The target is a Knr4/Smi1-like domain-containing protein from Actinomycetes.

Target sequence: MAQQILPPSESWRLIDAWLATHVASDFALLNPPATPDEIRHAERILGARLPDDLAESLRCHNGVSAWTTILPEQSPLTVSGIVDQWQTCMDVAAENEGLTPRPWEEEPWWHRLWIPWAESADGAAQVIDQRPGSDTGRLGWAGHSGGGDFTDSWPDLASLLHAVAKALHVGGDVRGLHPYLTATGGMWWDEEGCGELHGHPLRSAPIGLPQPPANEDHHRVDTNHPTAPPSHKHFRSL

Starting minibinder sequence: MKKIYVKLFKSEAKRQGKDKDPKELENLLLIYVASIVGGLSNRDAKYARALSSDEAYEFLRKKYMNEEVKKEMKKMREALK

Co-folded model of the target and the binder:
Amino acid sequence: MAQQILPPSESWRLIDAWLATHVASDFALLNPPATPDEIRHAERILGARLPDDLAESLRCHNGVSAWTTILPEQSPLTVSGIVDQWQTCMDVAAENEGLTPRPWEEEPWWHRLWIPWAESADGAAQVIDQRPGSDTGRLGWAGHSGGGDFTDSWPDLASLLHAVAKALHVGGDVRGLHPYLTATGGMWWDEEGCGELHGHPLRSAPIGLPQPPANEDHHRVDTNHPTAPPSHKHFRSL
Amino acid sequence: MKKIYVKLFKSEAKRQGKDKDPKELENLLLIYVASIVGGLSNRDAKYARALSSDEAYEFLRKKYMNEEVKKEMKKMREALK
């Protein structure tokens, strides 16, 4: 890999710090860590271990308590939500031949080795593909209809979380989506150059964390030469 | 509307804690149906989720409540009784 991908725990540490500073209302929607017992119980029901990066992520935050746009297109599920969605989709797929791809589709409607981890805004599952092979761990979209979609996928959850942390702390985008703050102080992700959302202003999200105010031992009274304001430290090498 | 969508919708509504509030349930149903038959974009779905229930419903109704969505909403409401 040309660039080291942070583990989910480190990415969440960076994301948490940024959210607590800039969007405390969205930060409050992140749940406390799932317990190891909750994770083991879920794995027993699923009949499989969770992907390592998902389990690590859940030990940072057990999903969200309400829909969020903290991540660009995904709202993380709780451990119980993961199991519930997996079981529901397995039951529905079994009753409706959804476990077999249609002749014109590469993917079935659902697969027992797709582990849901989040939902998209329309309620469809975002999944991690645990089928054995070179693509194991890739993210995908299990839409309401049709076969699953793994085109242009992230190779794993750790990579998505790292890209989010990098965009918030260093700048740049997550696959074309940039961070913004809404007029009400919430988190939003949209294309470059977005100035408004439904007639209300969008502000580009601040990059990184504010630097603590400088406390100088002696204050220069000369204000004719404006000095640079206290600089905001950037995390340029994430 | 296929039986699979009724079961999936009930599960999602319960997971979100919306199955007991008729206004919240109706809003979620409109999002669900618009995504299946109404061409609801991901950006508009995200926007609707960021609005109050009243504002979200009016936004989605104005832009996405075509004849096919109306028909499928009616089917879903009957199946949910």
């Amino acid at each position: 890999m040309a660039q080291q991908i942070l583990p989910p725990s480190e990415s969440w540490r960076l994301i948490d710090a940024w959210l607590a500073t800039h969007v405390a209302s969205d930060f409050a929607l992140l749940n406390p860590p799932a317990t190891p017992d909750e994770i083991r119980h879920a794995e027993r029901i699923l009949g499989a271990r969770l992907p390592d990066d998902l389990a690590e992520s859940l030990r940072c935050h057990n999903g969200v308590s309400a829909w969020t746009t903290i991540l660009p297109e995904q709202s993380p599920l709780t451990v119980s939500g993961i199991v519930d969605q997996w079981q529901t989709c397995m039951d529905v797929a079994a009753e409706n031949e959804g476990l077999t791809p249609r002749p014109w589709e590469e993917e079935p409607w659902w697969h027992r080795l797709w582990i849901p981890w989040a939902e998209s805004a329309d309620g469809a599952a975002q999944v991690i593909d645990q089928r054995p092979g070179s693509d194991t761990g890739r993210l995908g979209w299990a839409g309401h209809s049709g076969g699953g979609d793994f085109t242009d996928s992230w190779p794993d959850l750790a990579s998505l979380l790292h890209a989010v942390a990098k965009a918030l702390h260093v700048g740049g985008d997550v696959r074309g989506l940039h961070p913004y703050l809404t007029a009400t102080g919430g988190m939003w992700w949209d294309e470059e150059g977005c100035g408004e959302l439904h007639g209300h202003p969008l502000r580009s999200a601040p990059i990184g964390l504010p630097q603590p105010p400088a406390n100088e031992d002696h204050h220069r009274v000369d204000t004719n030469h404006p000095t640079a304001p206290p600089s905001h430290k950037h995390f340029r090498s994430l | 509307m296929k039986k699979i969508y009724v079961k999936l919708f009930k599960s999602e509504a319960k997971r979100q804690g919306k199955d007991k509030d008729p206004k919240e349930l109706e809003n979620l149903l409109l999002i669900y149906v618009a995504s299946i038959v109404g061409g609801l974009s991901n950006r508009d779905a995200k926007y609707a989720r960021a609005l109050s229930s009243d504002e979200a419903y009016e936004f989605l109704r104005k832009k996405y409540m075509n004849e096919e969505v109306k028909k499928e909403m009616k089917k879903m409401r009957e199946a949910l009784k």

Every structure and effect described here is predicted by computation, and none comes from a binding measurement.

## Design 1: Ala50 to Asn

What happens when Ala50, in the binder's third helix, becomes Asn?

Prediction: The effect is positive. Ala50 has no lasting contact with the target, whereas Asn hydrogen bonds to the target's Trp67 and Thr69. Its amide probably reaches polar partners that a methyl group cannot use. The binder's Arg15 and Gln16 also gain a salt bridge and a hydrogen bond, respectively, to the target's Glu119. This becomes the working design.

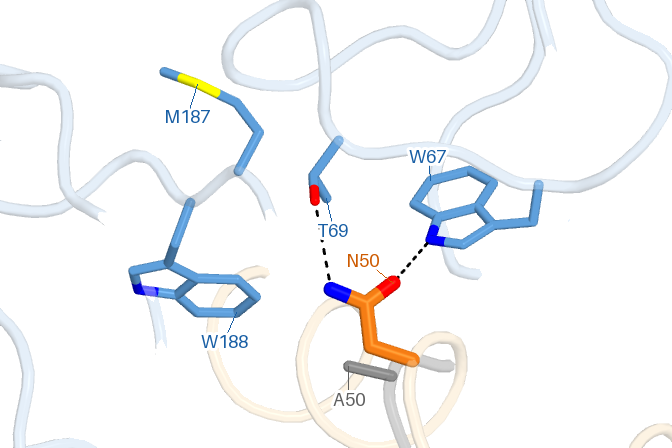
Ala50 to Asn near Trp67 and Thr69, with the old side chain gray, the new one orange and target residues blue. Only one of the repeated predictions is pictured each time, with dashes for its possible hydrogen bonds; the text counts only contacts that most of the models share.

## Design 2: Leu8 to Tyr

How does Tyr fare in place of Leu8 in the binder's first helix?

Prediction: Binding is about the same. Tyr keeps leucine's contact with the target's Trp109, adds Cys89, and hydrogen bonds to Gln85 and the Gly123 backbone. Meanwhile, the binder's Ser11 loses its hydrogen bond and Arg15 its salt bridge, so gains and losses may cancel. Leu8 stays.

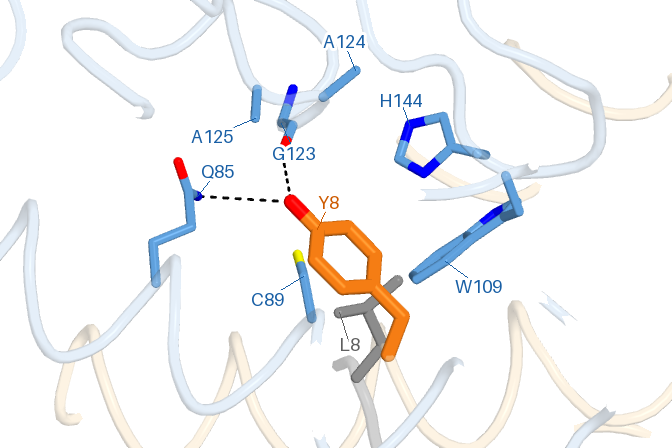
Leu8 to Tyr, with the target's Gln85, Cys89, Trp109 and Gly123.

## Design 3: Lys63 to Tyr

What follows from changing Lys63 to Tyr in the binder's fourth helix?

Prediction: The effect is neutral. Lys only grazes the target's His198, and Tyr finds no stable partner, suggesting that this position contributes little. The binder's Arg15 again loses its salt bridge, with no evident cost. The working design is unchanged.

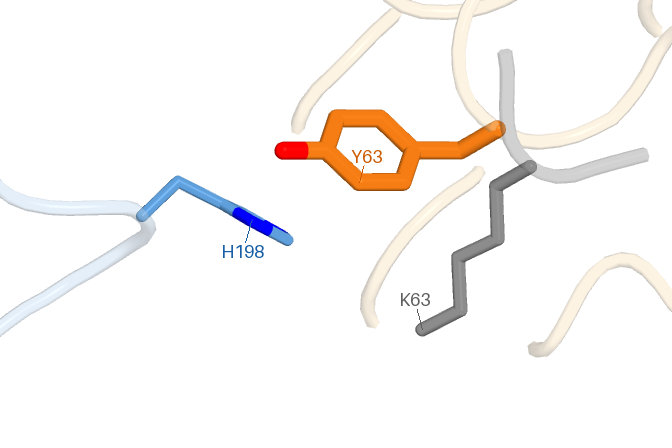
Lys63 to Tyr, with the target's His198.

## Design 4: Ile36 to Tyr

Does it matter if Ile36, in the binder's second helix, becomes Tyr?

Prediction: Binding hardly changes. Ile rests against the target's His144, while Tyr merely brushes Ser145, and the binder's Ile31 loses contact with the target's Asp122. The contacts do not explain why these losses are tolerated. Ile36 is retained.

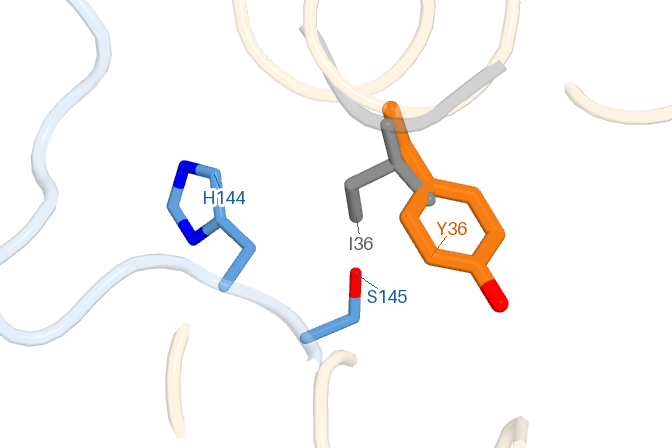
Ile36 to Tyr, with the target's His144 and Ser145.

## Design 5: Arg15 to Lys

What does Arg15 to Lys do in the binder's first helix?

Prediction: This design is expected to be a weaker binder. Arg lies against the target's Gly81 and forms a salt bridge with Glu119. Lys instead hydrogen bonds to Gln85, and the binder's Gln16 loses its bond to Glu119. Both residues are positively charged, so arginine's reach and broad guanidinium group probably matter. Arg15 stays.

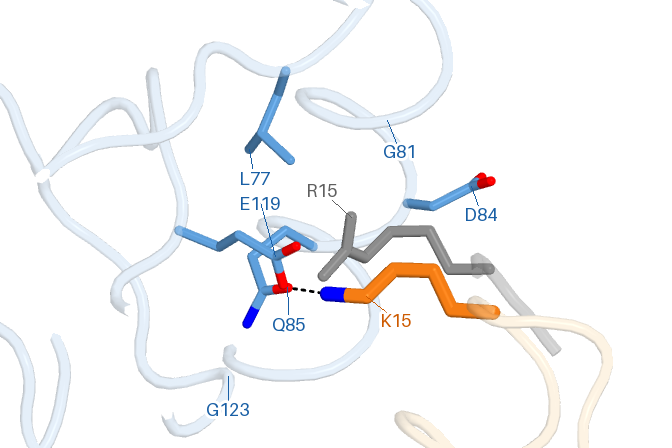
Arg15 to Lys, with the target's Gly81, Gln85 and Glu119.

## Design 6: Asn42 to His

How does the binder respond to Asn42 to His in its third helix?

Prediction: There is no appreciable effect. Asn lightly touches the target's Glu73 and Ala121 in the working design, while the histidine ring settles against Glu73. That modest extra packing seems to add little, and the substitution is left out.

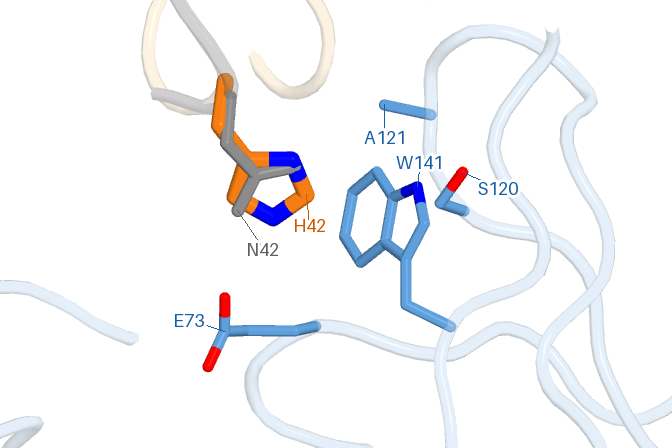
Asn42 to His, with the target's Glu73 and Ala121.

## Design 7: Ile4 to His

What comes of Ile4 to His, near the start of the binder's first helix?

Prediction: Binding is essentially unchanged. Ile contacts Val92 and Asn96 on a target helix, and His keeps only Val92. This position apparently tolerates a more polar side chain. Ile4 remains.

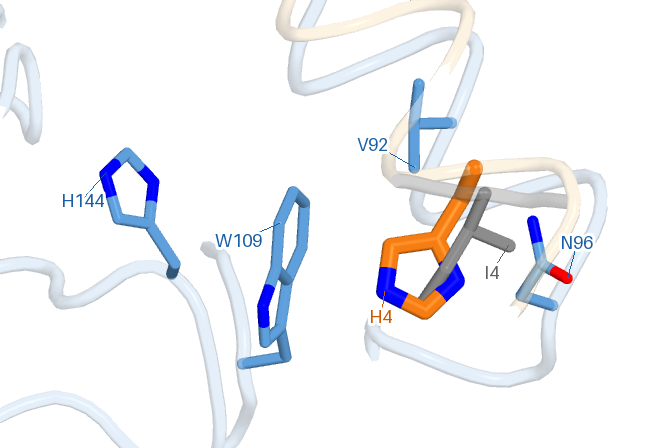
Ile4 to His, with the target's Val92 and Asn96.

## Design 8: Lys46 to Ile

What if Lys46, in the binder's third helix, becomes Ile?

Prediction: The effect is neutral. Lys packs against the target's Thr69, Ala121 and Trp188 and hydrogen bonds to the backbone of Pro72 and Trp189. Ile cannot make those bonds, but keeps Ala121 and Trp188 and adds Trp67 and Glu73. Nonpolar packing may make up for the missing bonds. The working design keeps Lys46.

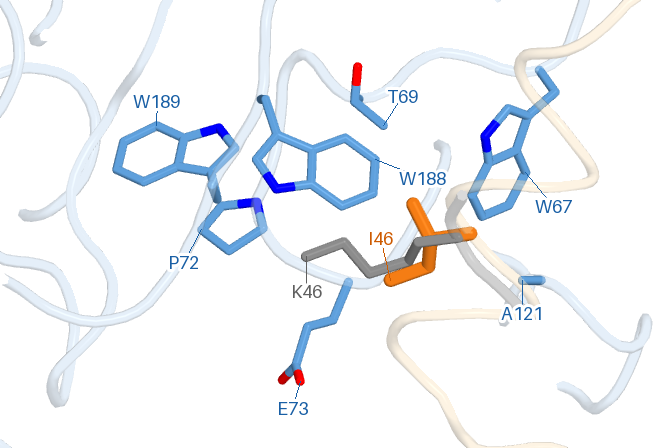
Lys46 to Ile, with the target's Trp67, Glu73, Ala121 and Trp188.

## Design 9: Arg49 to Lys

How does Arg49 to Lys play out in the same helix?

Prediction: The effect is negative. Both side chains lie against the target's Trp67 and Ala121, but only Arg forms a salt bridge with Glu119 and a hydrogen bond to the Ala121 backbone. The binder's Asn50 also loses its bond to Trp67. The guanidinium group, able to donate hydrogen bonds in several directions, probably suits this site better than a single amine. Arg49 stays.

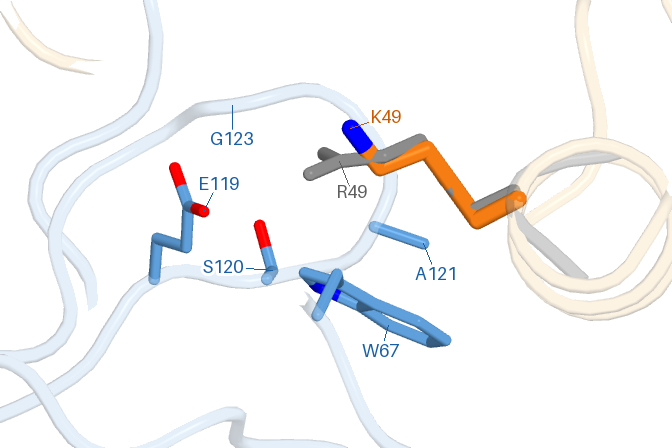
Arg49 to Lys, with the target's Trp67, Glu119 and Ala121.

## Design 10: Met65 to Leu

What is the effect of Met65 to Leu in a binder loop?

Prediction: Binding stays about level. Neither side chain makes lasting contact with the target, so this exchange of hydrophobic residues probably leaves the interface alone. It is not carried forward.

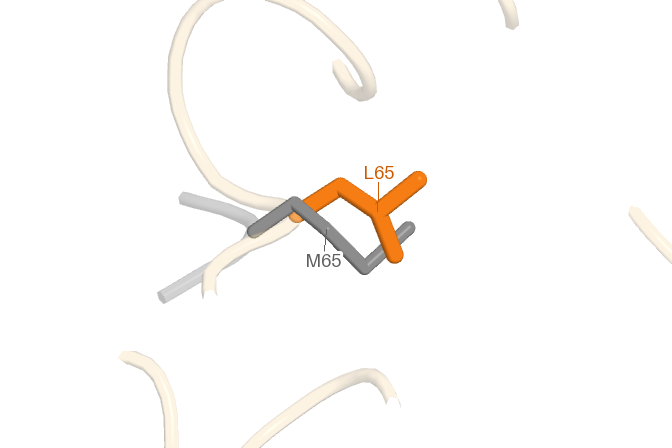
Met65 to Leu, with no target residue close enough to be drawn.

## Design 11: Lys46 to Glu

What happens when the binder's Lys46 becomes Glu, reversing its charge?

Prediction: There is little change. Glu retains the packing against the target's Thr69, Ala121 and Trp188, adds Trp67, and trades lysine's backbone hydrogen bonds for one to the Glu73 backbone. Since Lys, Ile and Glu fare alike, covering this surface seems more important than charge. Lys46 remains.

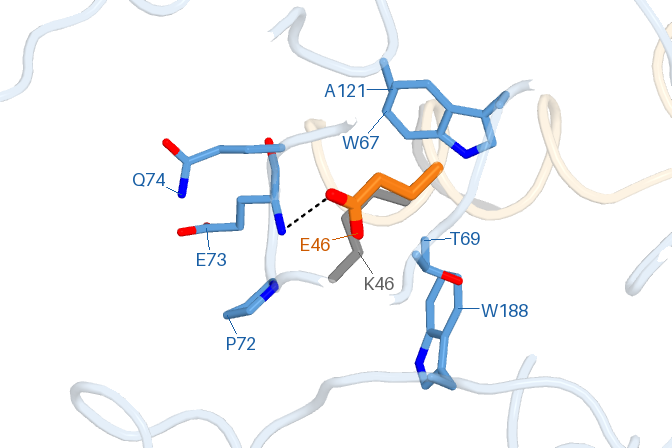
Lys46 to Glu, with the target's Trp67, Thr69, Glu73 and Trp188.

## Design 12: Arg43 to Gln

How does Gln compare with Arg43 in the binder's third helix?

Prediction: A weaker binder is expected. Arg both packs against the target's Asp190 and forms a salt bridge with it. Gln offers only hydrogen bonds, to Asp190 and the Trp189 backbone, while the binder's Asp44 and Asn50 lose theirs. The smaller, neutral side chain may hold this helix less firmly against the target. Arg43 is retained.

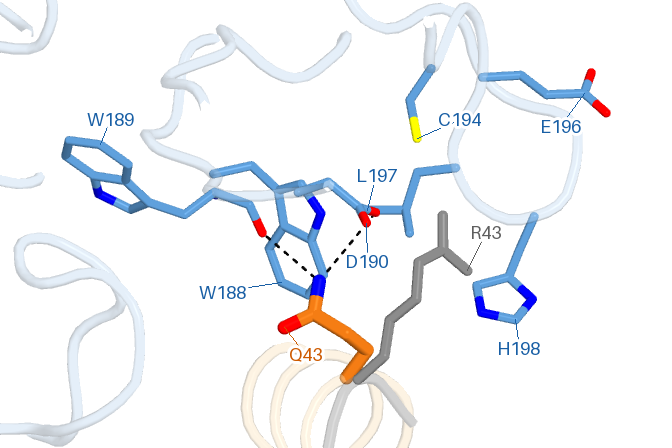
Arg43 to Gln, with the target's Trp189 and Asp190.

## Design 13: Asp44 to Val

What does changing the neighboring binder residue, Asp44, to Val do?

Prediction: The effect is negative. Asp hydrogen bonds to the target's His198, whereas Val has no steady partner. Other contacts rearrange, with the binder's Tyr47 gaining the target's Trp188 and Arg43 losing its packing against Asp190. The lost hydrogen bond is a plausible cause, and valine's poor fit to helices may contribute. Asp44 stays.

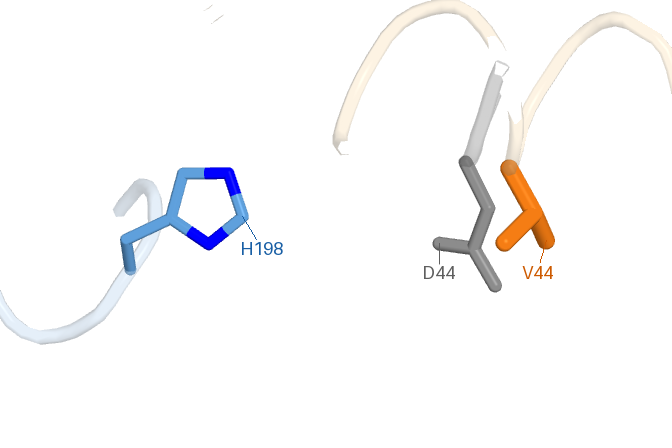
Asp44 to Val, with the target's His198.

## Design 14: Glu12 to Phe

What follows when Glu12, in the binder's first helix, becomes Phe?

Prediction: This design is expected to be a stronger binder. Glu touches the target's Gly123 but puts a negative charge close to Glu119. Phe removes that charge and lies across Glu119, Asp122 and Gly123. Relief of repulsion and broader packing probably both help, though this substitution cannot separate them. The gain comes even though the binder's Lys7 and Arg49 lose their salt bridges to the target's Glu95 and Glu119, respectively. Phe12 joins Asn50 in the working design.

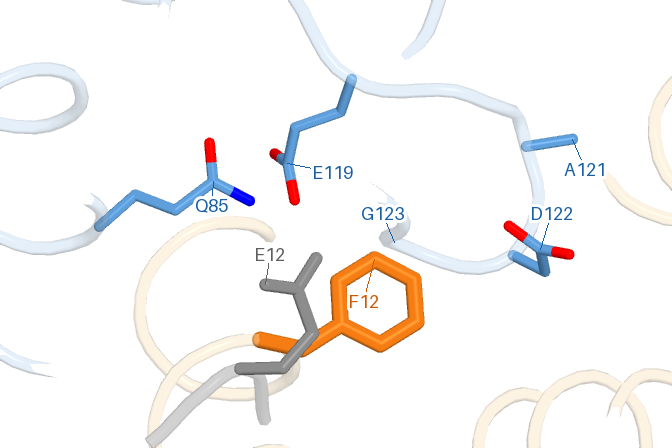
Glu12 to Phe, with the target's Glu119, Asp122 and Gly123.

## Design 15: Arg15 to Glu

How does the binder fare with Arg15 changed to Glu?

Prediction: The effect is negative. Arg packs against the target's Gly81 and Gln85 and pairs with Glu119. Glu gives up these contacts and sits near the like-charged Asp84, while the binder's Phe12 loses contact with Glu119. Together with the Lys result, this suggests that the acidic patch favors both arginine's charge and its shape. Arg15 is kept.

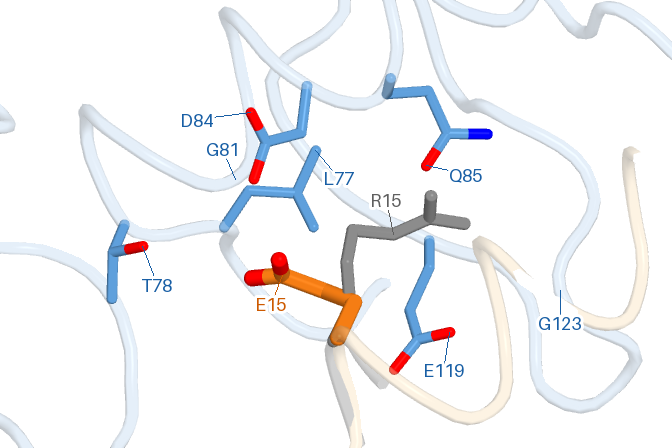
Arg15 to Glu, with the target's Gly81, Asp84, Gln85 and Glu119.

## Design 16: Phe12 to Pro

What happens if the binder's Phe12 becomes Pro?

Prediction: A much weaker binder is expected. The ring's contacts with the target's Glu119, Asp122 and Gly123 vanish, and Pro only grazes Asp84. The binder shifts on the target, and its Leu8 and Arg15 lose contacts too. Proline lacks the backbone amide hydrogen that a helix uses, so distortion of the first helix probably compounds the lost packing. Phe12 stays.

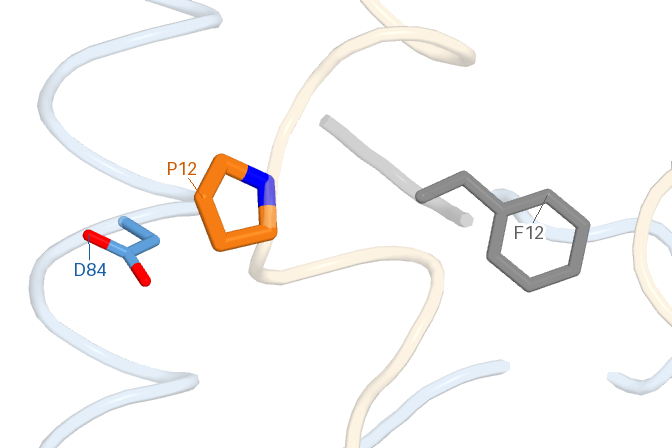
Phe12 to Pro, with the old binder laid onto the new pose and the target's Asp84 drawn.

## Design 17: Lys63 to Phe

What does Lys63 to Phe do in the binder's fourth helix?

Prediction: The effect is neutral. Lysine's slight contact with the target's His198 disappears, and Phe, like Tyr before it, finds no lasting partner. The position appears too peripheral for a ring to help. Lys63 remains.

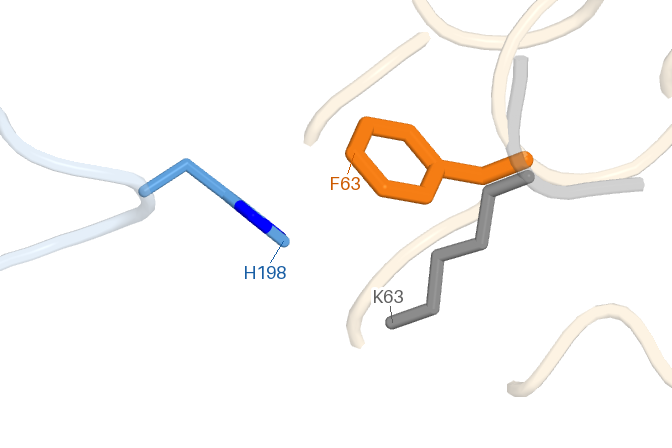
Lys63 to Phe, with the target's His198.

## Design 18: Arg43 to Tyr

How does Arg43 to Tyr affect the binder?

Prediction: Binding is about the same. Tyr replaces the salt bridge to the target's Asp190 with a hydrogen bond, still packs against it, and also reaches Trp188 and Leu197. The binder's Lys46 gains a salt bridge with the target's Glu73. Because Gln fares worse and Tyr does not, this site may need bulk along with a polar tip more than it needs charge. The working design keeps Arg43.

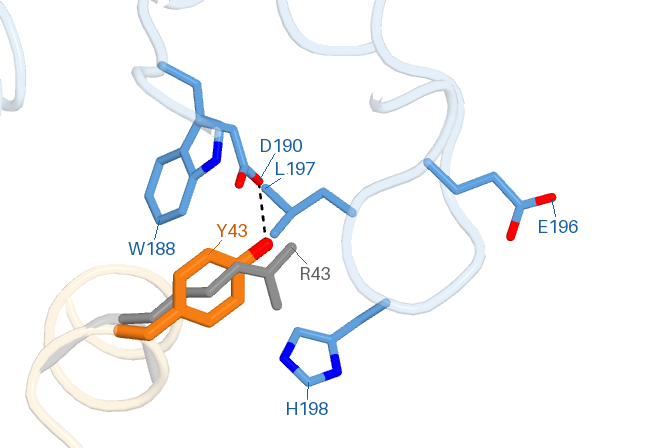
Arg43 to Tyr, with the target's Trp188, Asp190 and Leu197.

## The resulting design

The best design carries Ala50 to Asn and Glu12 to Phe. It is expected to be a much stronger binder than the starting design, and its interface is predicted with confidence.

Final sequence: MKKIYVKLFKSFAKRQGKDKDPKELENLLLIYVASIVGGLSNRDAKYARNLSSDEAYEFLRKKYMNEEVKKEMKKMREALK

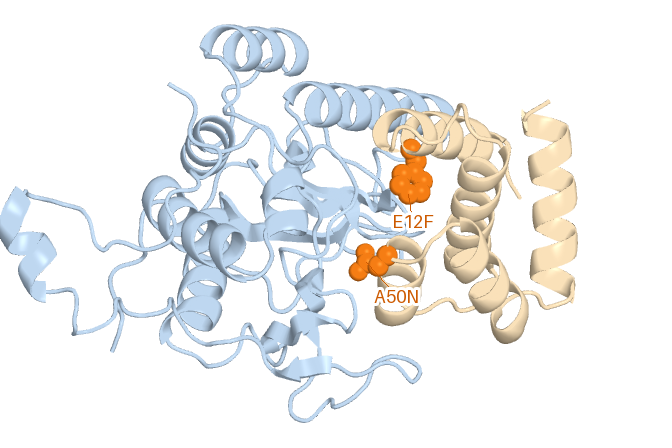
The whole final complex, with the target pale blue, the binder pale orange and the substituted side chains as orange spheres.

## What this target wants

The predictions favor a binder that engages the target chiefly through its first and third helices. In the first, they favor an aromatic ring at position 12, lying over the target's Glu119, Asp122 and Gly123, and Arg at 15 to pair with Glu119.

In the third helix, they favor Asn at 50 to hydrogen bond with the target's Trp67 and Thr69, and Arg at 49 against Trp67 and Ala121. Binder position 43 suits a large side chain with a polar tip, Arg or Tyr, against the target's Asp190, and position 44 suits Asp for bonding to His198. Position 46 accepts Lys, Ile or Glu, each covering the target's Trp188. The substitutions tried at binder positions 4, 8, 36, 42, 63 and 65 make little predicted difference.

The predictions argue against Lys in place of Arg15 or Arg49, Gln at 43 and Val at 44. They also disfavor acidic side chains at 12 or 15, which face the target's own acidic residues, and above all proline at 12.